The binder covered a largely hydrophobic stretch of β-strands, edged with loops and charged side chains, on a cupin type-2 domain-containing protein from Chloroflexota. All structures and outcomes here were computed, so each verdict rested on a prediction rather than an assay.

Target sequence: MPKVFEPHEMPTDKGQGWEVTTLADAASIGAPVMVARRWIFQPGARGPEATHGQVDQLLYVIRGSGTAVVDGKRMSLDEESVLWLEPGETYHFEAGEAGLEVLQGYAPGEGM

Starting minibinder, 74 residues: VPPNGSRATVAEGPLPRHPTIVRYRRALRRLLELVEHPGEGAREEIERTLIELRVLHARVVDLNRADYEEKARQ

A model of the two together, with the target as the first chain:
Amino acid sequence: MPKVFEPHEMPTDKGQGWEVTTLADAASIGAPVMVARRWIFQPGARGPEATHGQVDQLLYVIRGSGTAVVDGKRMSLDEESVLWLEPGETYHFEAGEAGLEVLQGYAPGEGM
Amino acid sequence: VPPNGSRATVAEGPLPRHPTIVRYRRALRRLLELVEHPGEGAREEIERTLIELRVLHARVVDLNRADYEEKARQ
């Protein structure tokens, strides 16, 4: 592979009791490939409403438990749960008493 | 009123153990490890892992669409 990867920052967005870090994204490689992110929630924390447009997403719980709320539908999450999100869906997480850690992958589409 | 749309689902039955999904999860964990504990060649390994993940992602999308279409016919 020719060089095009400019690793400069691991952007972290933070809120009350939560953070999400971009582990890799298309801008880092210079071409749209993948976005990978890690969410960390303190016990009982409620995350932000989020959407990424017209992309499919895979979410994978690596620690803890909680609830995913997707377009108002509530789904319980445990360790090793895999959640699929469809294009255009809006979501947030609500962490359980042990906290919640989620890995996330999606591929940016053309245009947006 | 919008048309009936897609629904998020937690994977159940054989899907969480599908080889493609297993490899996808492992690739995500590998990226996390490389970011947290970079060693020699981590940049190259991150790039290879992202390329692999993109290929796996396309297949996961196909799996999800096939499952949705099957359920929609029922």

The binder's N-terminal loop paired its backbone with target Val82 and Trp84. Its first helix lay across target Leu23, Leu58, Tyr60 and Leu103, with salt bridges to Arg38 and Glu80, and its second ran from target Phe5 past Met34 to Asp56 and Trp84. This design served as the initial lead, and every substitution was made in the binder.

The first variant had arginine in place of Pro16, in the N-terminal loop, and was predicted to be neutral. The proline had no stable contact with the target. Arginine reached target Glu80 but formed no salt bridge with it, and binder Ile46 lost touch with target Phe5. The starting design remained the lead.

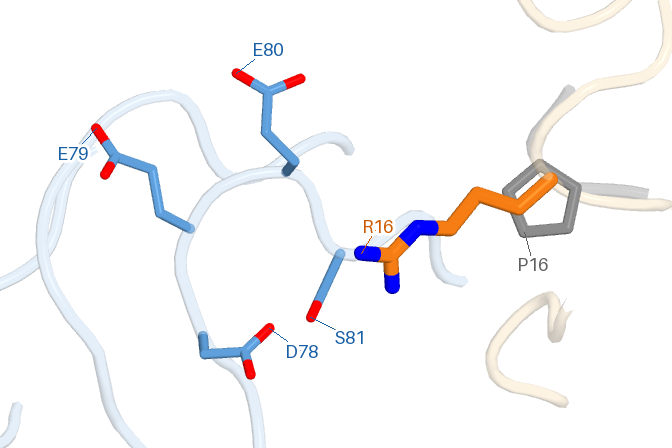
Arginine in place of Pro16 near target Glu79 and Glu80, with the old side chain gray, the new one orange and target residues blue. Dashes in these pictures mark polar contacts in a single prediction; the description keeps to bonds found in a majority of the models.

Valine in place of Ile21 and tryptophan in place of Leu32, both in the first helix, were together expected to enhance affinity. Ile21 had rested on target Trp84, whereas valine only grazed Val82. The indole kept the leucine's contacts with target Leu23 and Arg38 and spread onto Thr21, Ala36, Arg37 and Leu103, while binder Arg43 gained a salt bridge to target Glu9. Broader coverage of the strands might have helped, but this variant could not apportion the credit. It became the current lead.

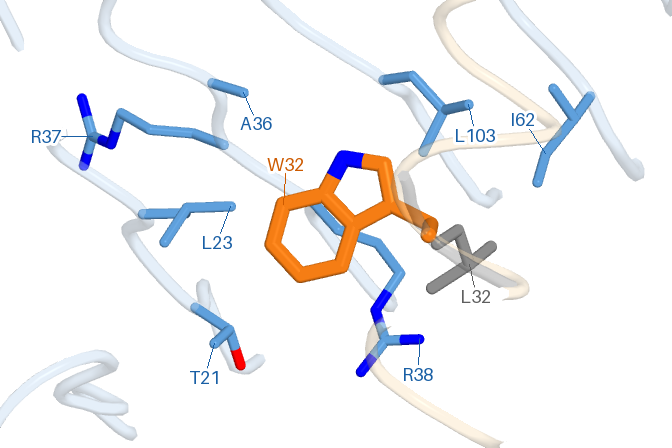
Tryptophan in place of Leu32, with target Thr21, Leu23, Ala36, Arg38 and Leu103.

With lysine in place of Arg25 in the first helix and glutamate in place of Leu53 in the second, the modelled interaction was essentially unchanged. Lysine preserved the packing on target Tyr60 and Val82 and the salt bridge to Glu80, adding a hydrogen bond to the Glu80 backbone. Glutamate lay against target Met34 as leucine had. Each apparently did its predecessor's job, and neither was kept.

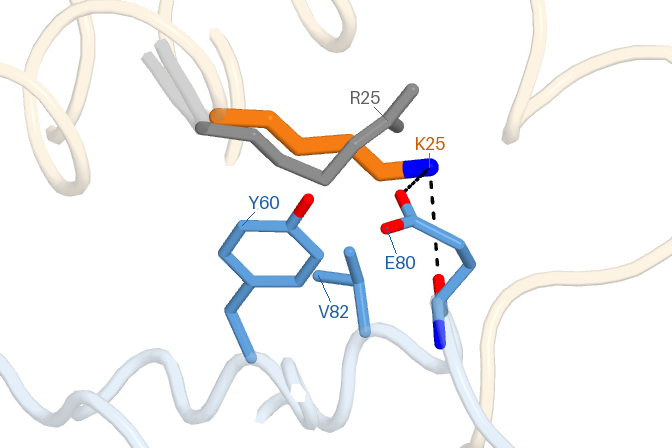
Lysine in place of Arg25, with target Tyr60, Glu80 and Val82.

Alanine in place of Trp32, combined with tyrosine in place of Asn64 in the second helix, was predicted to be deleterious. Of the patch under the indole, alanine retained only target Leu103, and the bridge from binder Arg43 to target Glu9 disappeared. Tyrosine stayed on target Trp84 and added packing and a hydrogen bond to the backbone at Val82. Uncovering the strands was a plausible cause, though the tyrosine could not be cleared.

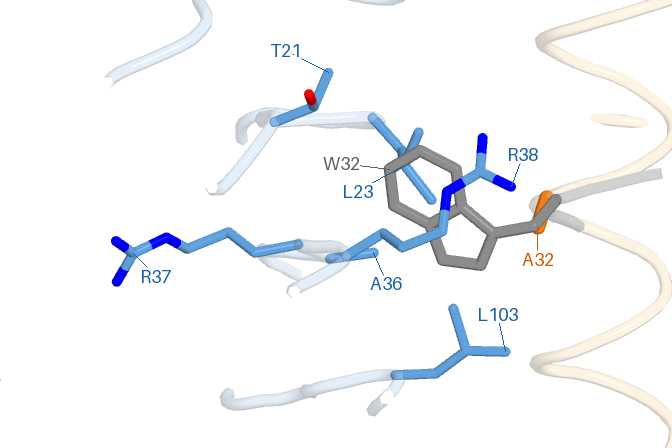
Alanine in place of Trp32, with target Thr21, Leu23, Arg38 and Leu103.

Threonine in place of Ser6 in the N-terminal loop, with asparagine in place of Arg54 in the second helix, was predicted to be tolerated. Serine had touched target Lys73 and hydrogen-bonded to Glu89; threonine merely brushed them, but the backbone of binder Ala8 bonded to Glu89 instead. Asparagine kept the arginine's contact with target Met34 and traded Ala107 for a hydrogen bond to the Val33 backbone. Gains and losses seemed to cancel, and the lead stood.

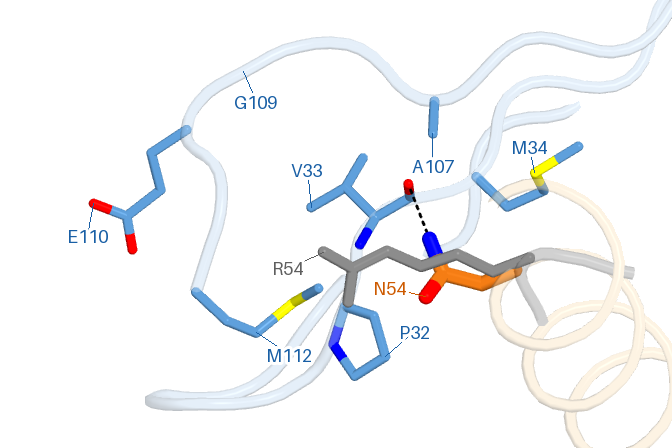
Asparagine in place of Arg54, with target Val33, Met34 and Ala107.

The modelled interaction got stronger with methionine in place of Asn64 as the sole substitution. Both side chains packed against target Trp84, so the contacts alone did not explain the gain. A flexible, nonpolar thioether may have suited the indole better than a polar amide, which is costly to shield from water. Met64 joined Val21 and Trp32 in the current lead.

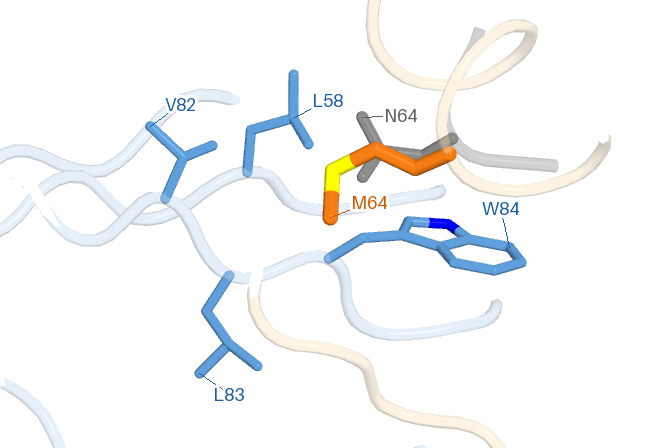
Methionine in place of Asn64, with target Leu58, Val82 and Trp84.

A variant with phenylalanine in place of Arg43 and tyrosine in place of Val60, both in the second helix, was expected to reduce affinity sharply. Arginine had packed on target Val4 and Phe5 and paired with Glu9; phenylalanine could form no salt bridge and only skimmed Phe5 and Glu6. The new tyrosine kept the valine's contact with target Leu58 and reached Val82, while binder Val10 lost target Leu83. The missing charge, the added bulk or both could have been responsible.

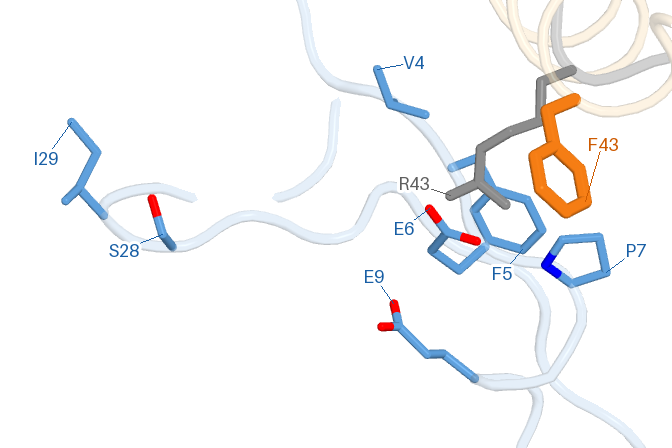
Phenylalanine in place of Arg43, with target Val4, Phe5, Glu6 and Glu9.

Methionine in place of Val10 in the N-terminal loop and proline in place of Val21 made the modelled interaction weaker. Methionine added target Ser81 to the valine's contacts with Met75 and Leu83, while proline lost even the faint touch on Val82. Nearby, binder Arg25 left target Val82, and binder Arg29 lost its packing and hydrogen bond with target Tyr60. Proline, which lacks a backbone NH, may have unsettled the first helix, though its effect was not isolated.

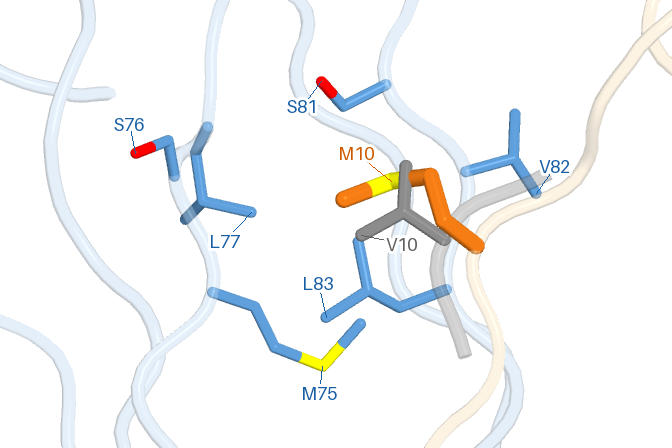
Methionine in place of Val10, with target Met75, Ser81 and Leu83.

Tryptophan in place of Thr9 in the N-terminal loop, with leucine in place of Met64, was predicted to be damaging. The tryptophan preserved the backbone hydrogen bond to target Trp84 and added packing against it, and leucine touched Trp84 as methionine had. Binder Val10 slipped off target Leu83. These contacts offered little explanation, although crowding around Trp84 or a poorer fit of the branched leucine was conceivable.

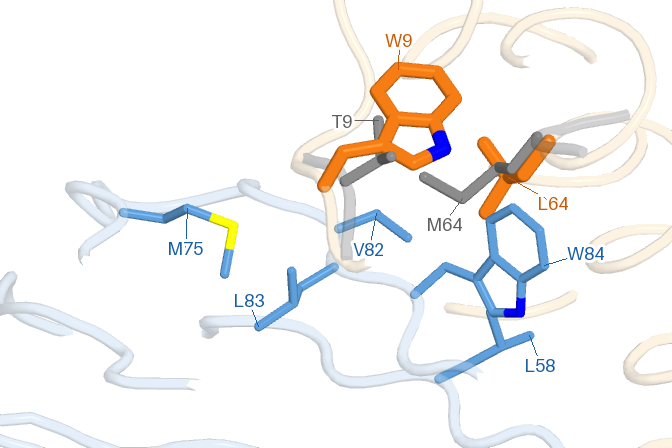
Tryptophan in place of Thr9 and leucine in place of Met64, with target Val82, Leu83 and Trp84.

Phenylalanine in place of Leu50, in the second helix, left the predicted affinity about where it was. Leucine had packed on target Met34, and the ring extended to Leu23, Ala24, Asp25 and Ala36 as well. The site evidently had room, but wider contact brought no advantage, and Leu50 was retained.

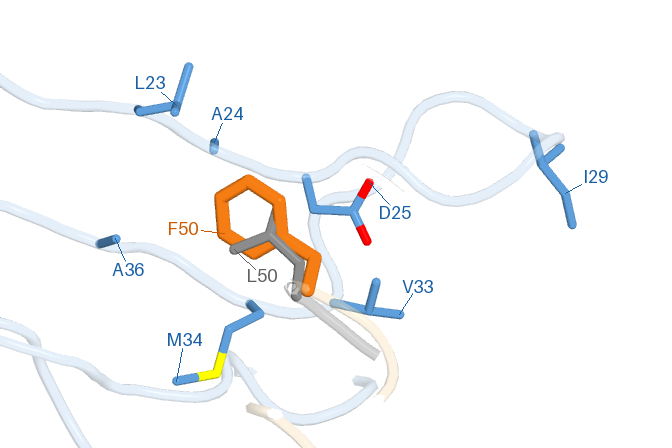
Phenylalanine in place of Leu50, with target Leu23, Ala24, Met34 and Ala36.

The modelled interaction became much weaker with tyrosine in place of both Arg25 and Leu53. At position 25 the ring still met target Tyr60 but gave up Val82 and the Glu80 salt bridge, and binder Arg29 lost its own bridge to Glu80. At position 53, tyrosine packed on target Met34, which leucine had scarcely reached. Since lysine had been tolerated at 25, lost charge pairing was a reasonable suspect, though bulk at 53 may have contributed.

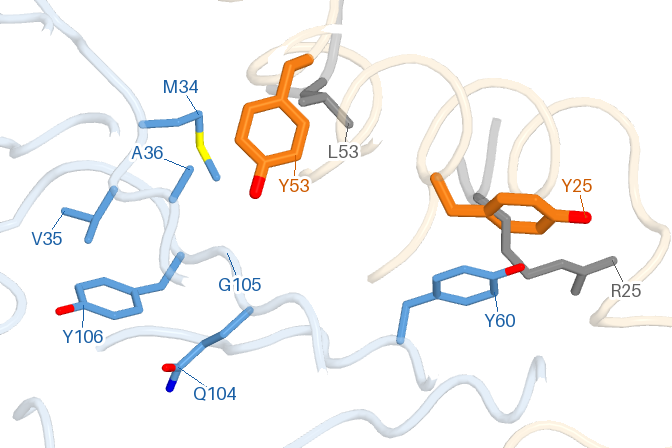
Tyrosine in place of Arg25 and of Leu53, with target Met34, Tyr60 and Tyr106.

Restoring leucine in place of Trp32 was predicted to be neutral. The footprint shrank back to target Leu23 and Arg38, and binder Leu31 and Ile46 lost target Leu23 and Phe5, respectively. The indole's extra reach was therefore apparently dispensable in this background, and the earlier gain alongside Val21 could not be assigned to tryptophan alone. The current lead kept Trp32.

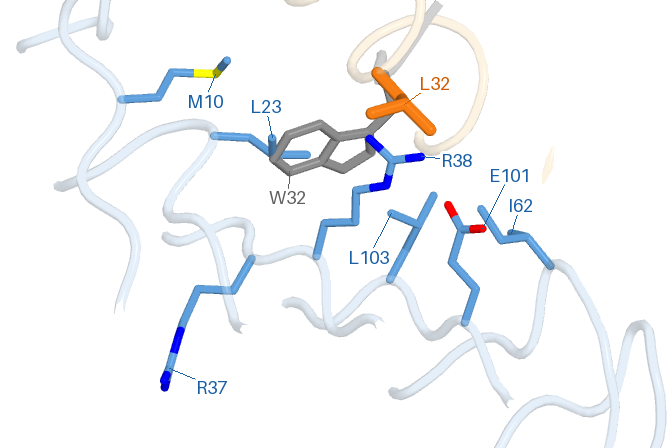
Leucine in place of Trp32, with target Leu23, Arg38 and Leu103.

Glutamine in place of Glu36, late in the first helix, was expected to reduce affinity. Glutamate had formed a salt bridge with target Arg38, whereas the amide found no lasting partner. Binder Trp32 also withdrew from target Thr21 and Ala36. Because the two side chains are similar in size, this lone substitution pointed to the negative charge as the useful feature.

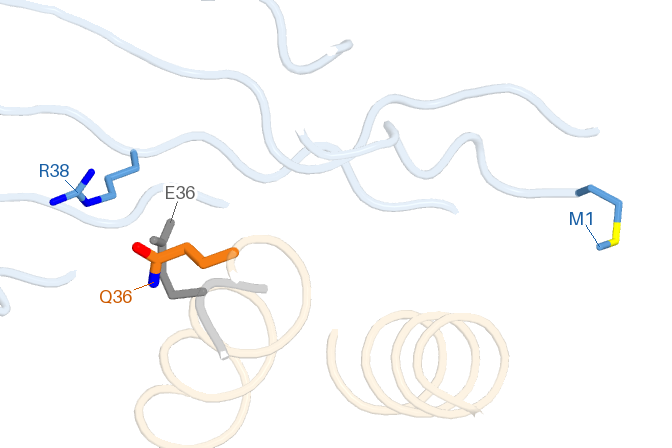
Glutamine in place of Glu36, with target Met1 and Arg38.

Lysine in place of Pro38, in the loop between the helices, and isoleucine in place of Val60 were together predicted to be strongly deleterious. Proline had lightly touched target Pro2, Lys3 and Val4; lysine made no persistent contact. Isoleucine sat on target Leu58 just as valine had. Farther away, binder Arg29 lost its packing on target Tyr60 and its bridge to Glu80, and binder Arg25 left target Val82. A looser turn or extra bulk might have shifted the helices, but the local contacts did not account for so large a loss.

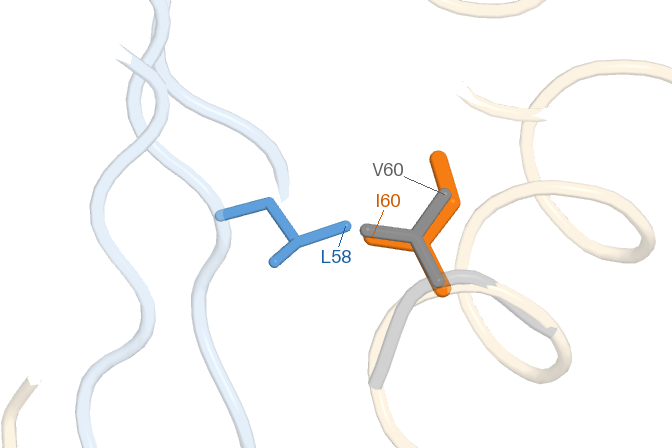
Isoleucine in place of Val60, with target Leu58.

Isoleucine in place of both Leu28 in the first helix and Val61 in the second was predicted to be tolerated. Position 28 still packed on target Tyr60 and Leu103, and position 61 on target Asp56, Leu58 and Trp84. These conservative aliphatic exchanges seemed to preserve the fit without improving it, and were not carried forward.

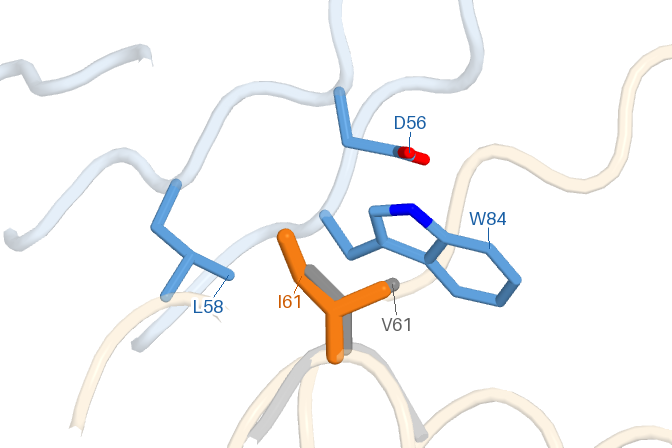
Isoleucine in place of Val61, with target Asp56, Leu58 and Trp84.

Tyrosine in place of Ile46 and valine in place of Arg54, both in the second helix, were expected to reduce affinity greatly. Tyrosine kept the contact with target Phe5 and hydrogen-bonded to the Leu23 backbone, while valine added Met34 to the arginine's contact with Val33. Elsewhere, binder Val10, Leu28 and Trp32 lost target Leu83, Tyr60 and Ala36, respectively. The ring may have displaced the binder, or the β-branched valine may have strained its helix; the variant did not distinguish these.

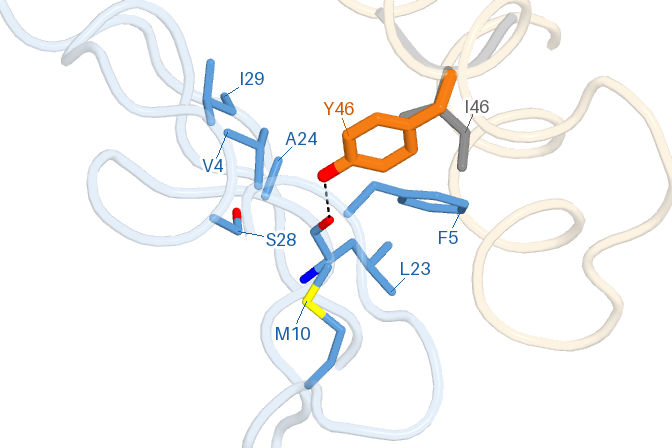
Tyrosine in place of Ile46, with target Phe5, Leu23 and Ala24.

Tyrosine in place of Leu28 with glycine in place of Glu36 was predicted to be highly damaging. Tyrosine left target Tyr60, stayed on Leu103 and reached Ala36, Gln104 and Gly105, hydrogen-bonding to the backbone of the latter two. Glycine gave up the salt bridge to target Arg38, and binder Arg29 and Trp32 lost some packing. The missing charge echoed the glutamine result, and a bulky ring or a helix loosened by glycine may have deepened the loss.

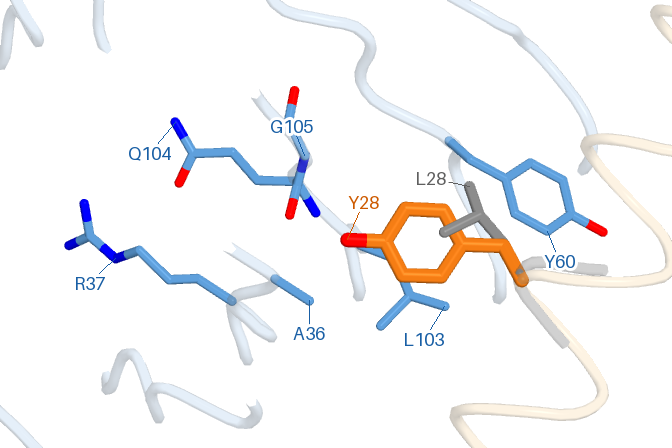
Tyrosine in place of Leu28, with target Tyr60, Leu103, Gln104 and Gly105.

The best design overall carried valine in place of Ile21, tryptophan in place of Leu32 and methionine in place of Asn64. Its modelled interaction was far stronger than that of the starting design, and its interface was predicted with confidence.

Final sequence: VPPNGSRATVAEGPLPRHPTVVRYRRALRRLWELVEHPGEGAREEIERTLIELRVLHARVVDLMRADYEEKARQ

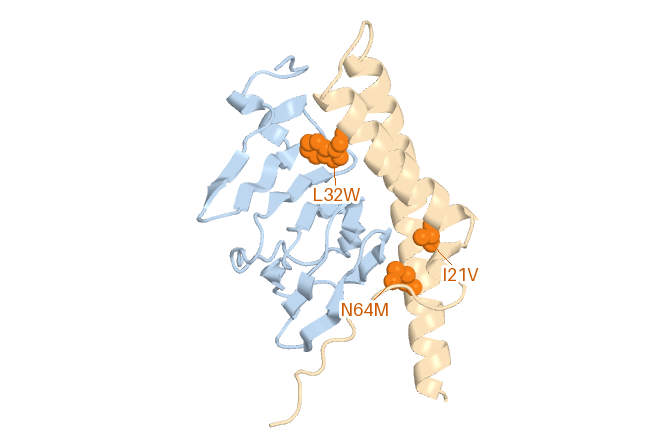
The final complex, with the target pale blue, the binder pale orange and the side chains that differ from the start as orange spheres.

Taken together, the predictions favored a hydrophobic centre bordered by matched charges. The clearest preferences, each from a single substitution, were methionine over asparagine at binder position 64 against target Trp84, and glutamate over glutamine at 36 opposite target Arg38. Favored designs also kept arginine or lysine at 25 and arginine at 29 facing target Glu80, arginine at 43 near target Glu9, and backbone pairing from binder Thr9 and Ala11 to target Trp84 and Val82. Tryptophan or leucine suited position 32 over target Leu23, medium aliphatic side chains suited 28 and 61, and 50 accepted leucine or phenylalanine.

The predictions argued against removing those salt bridges and, from paired substitutions only, against alanine at 32, proline at 21, replacing Pro38, enlarging Val60, or placing aromatic rings at 9, 25, 28, 43, 46, 53 or 64. Extra local contacts were not enough, and the disfavored variants often loosened the first helix's hold on target Tyr60 and Glu80.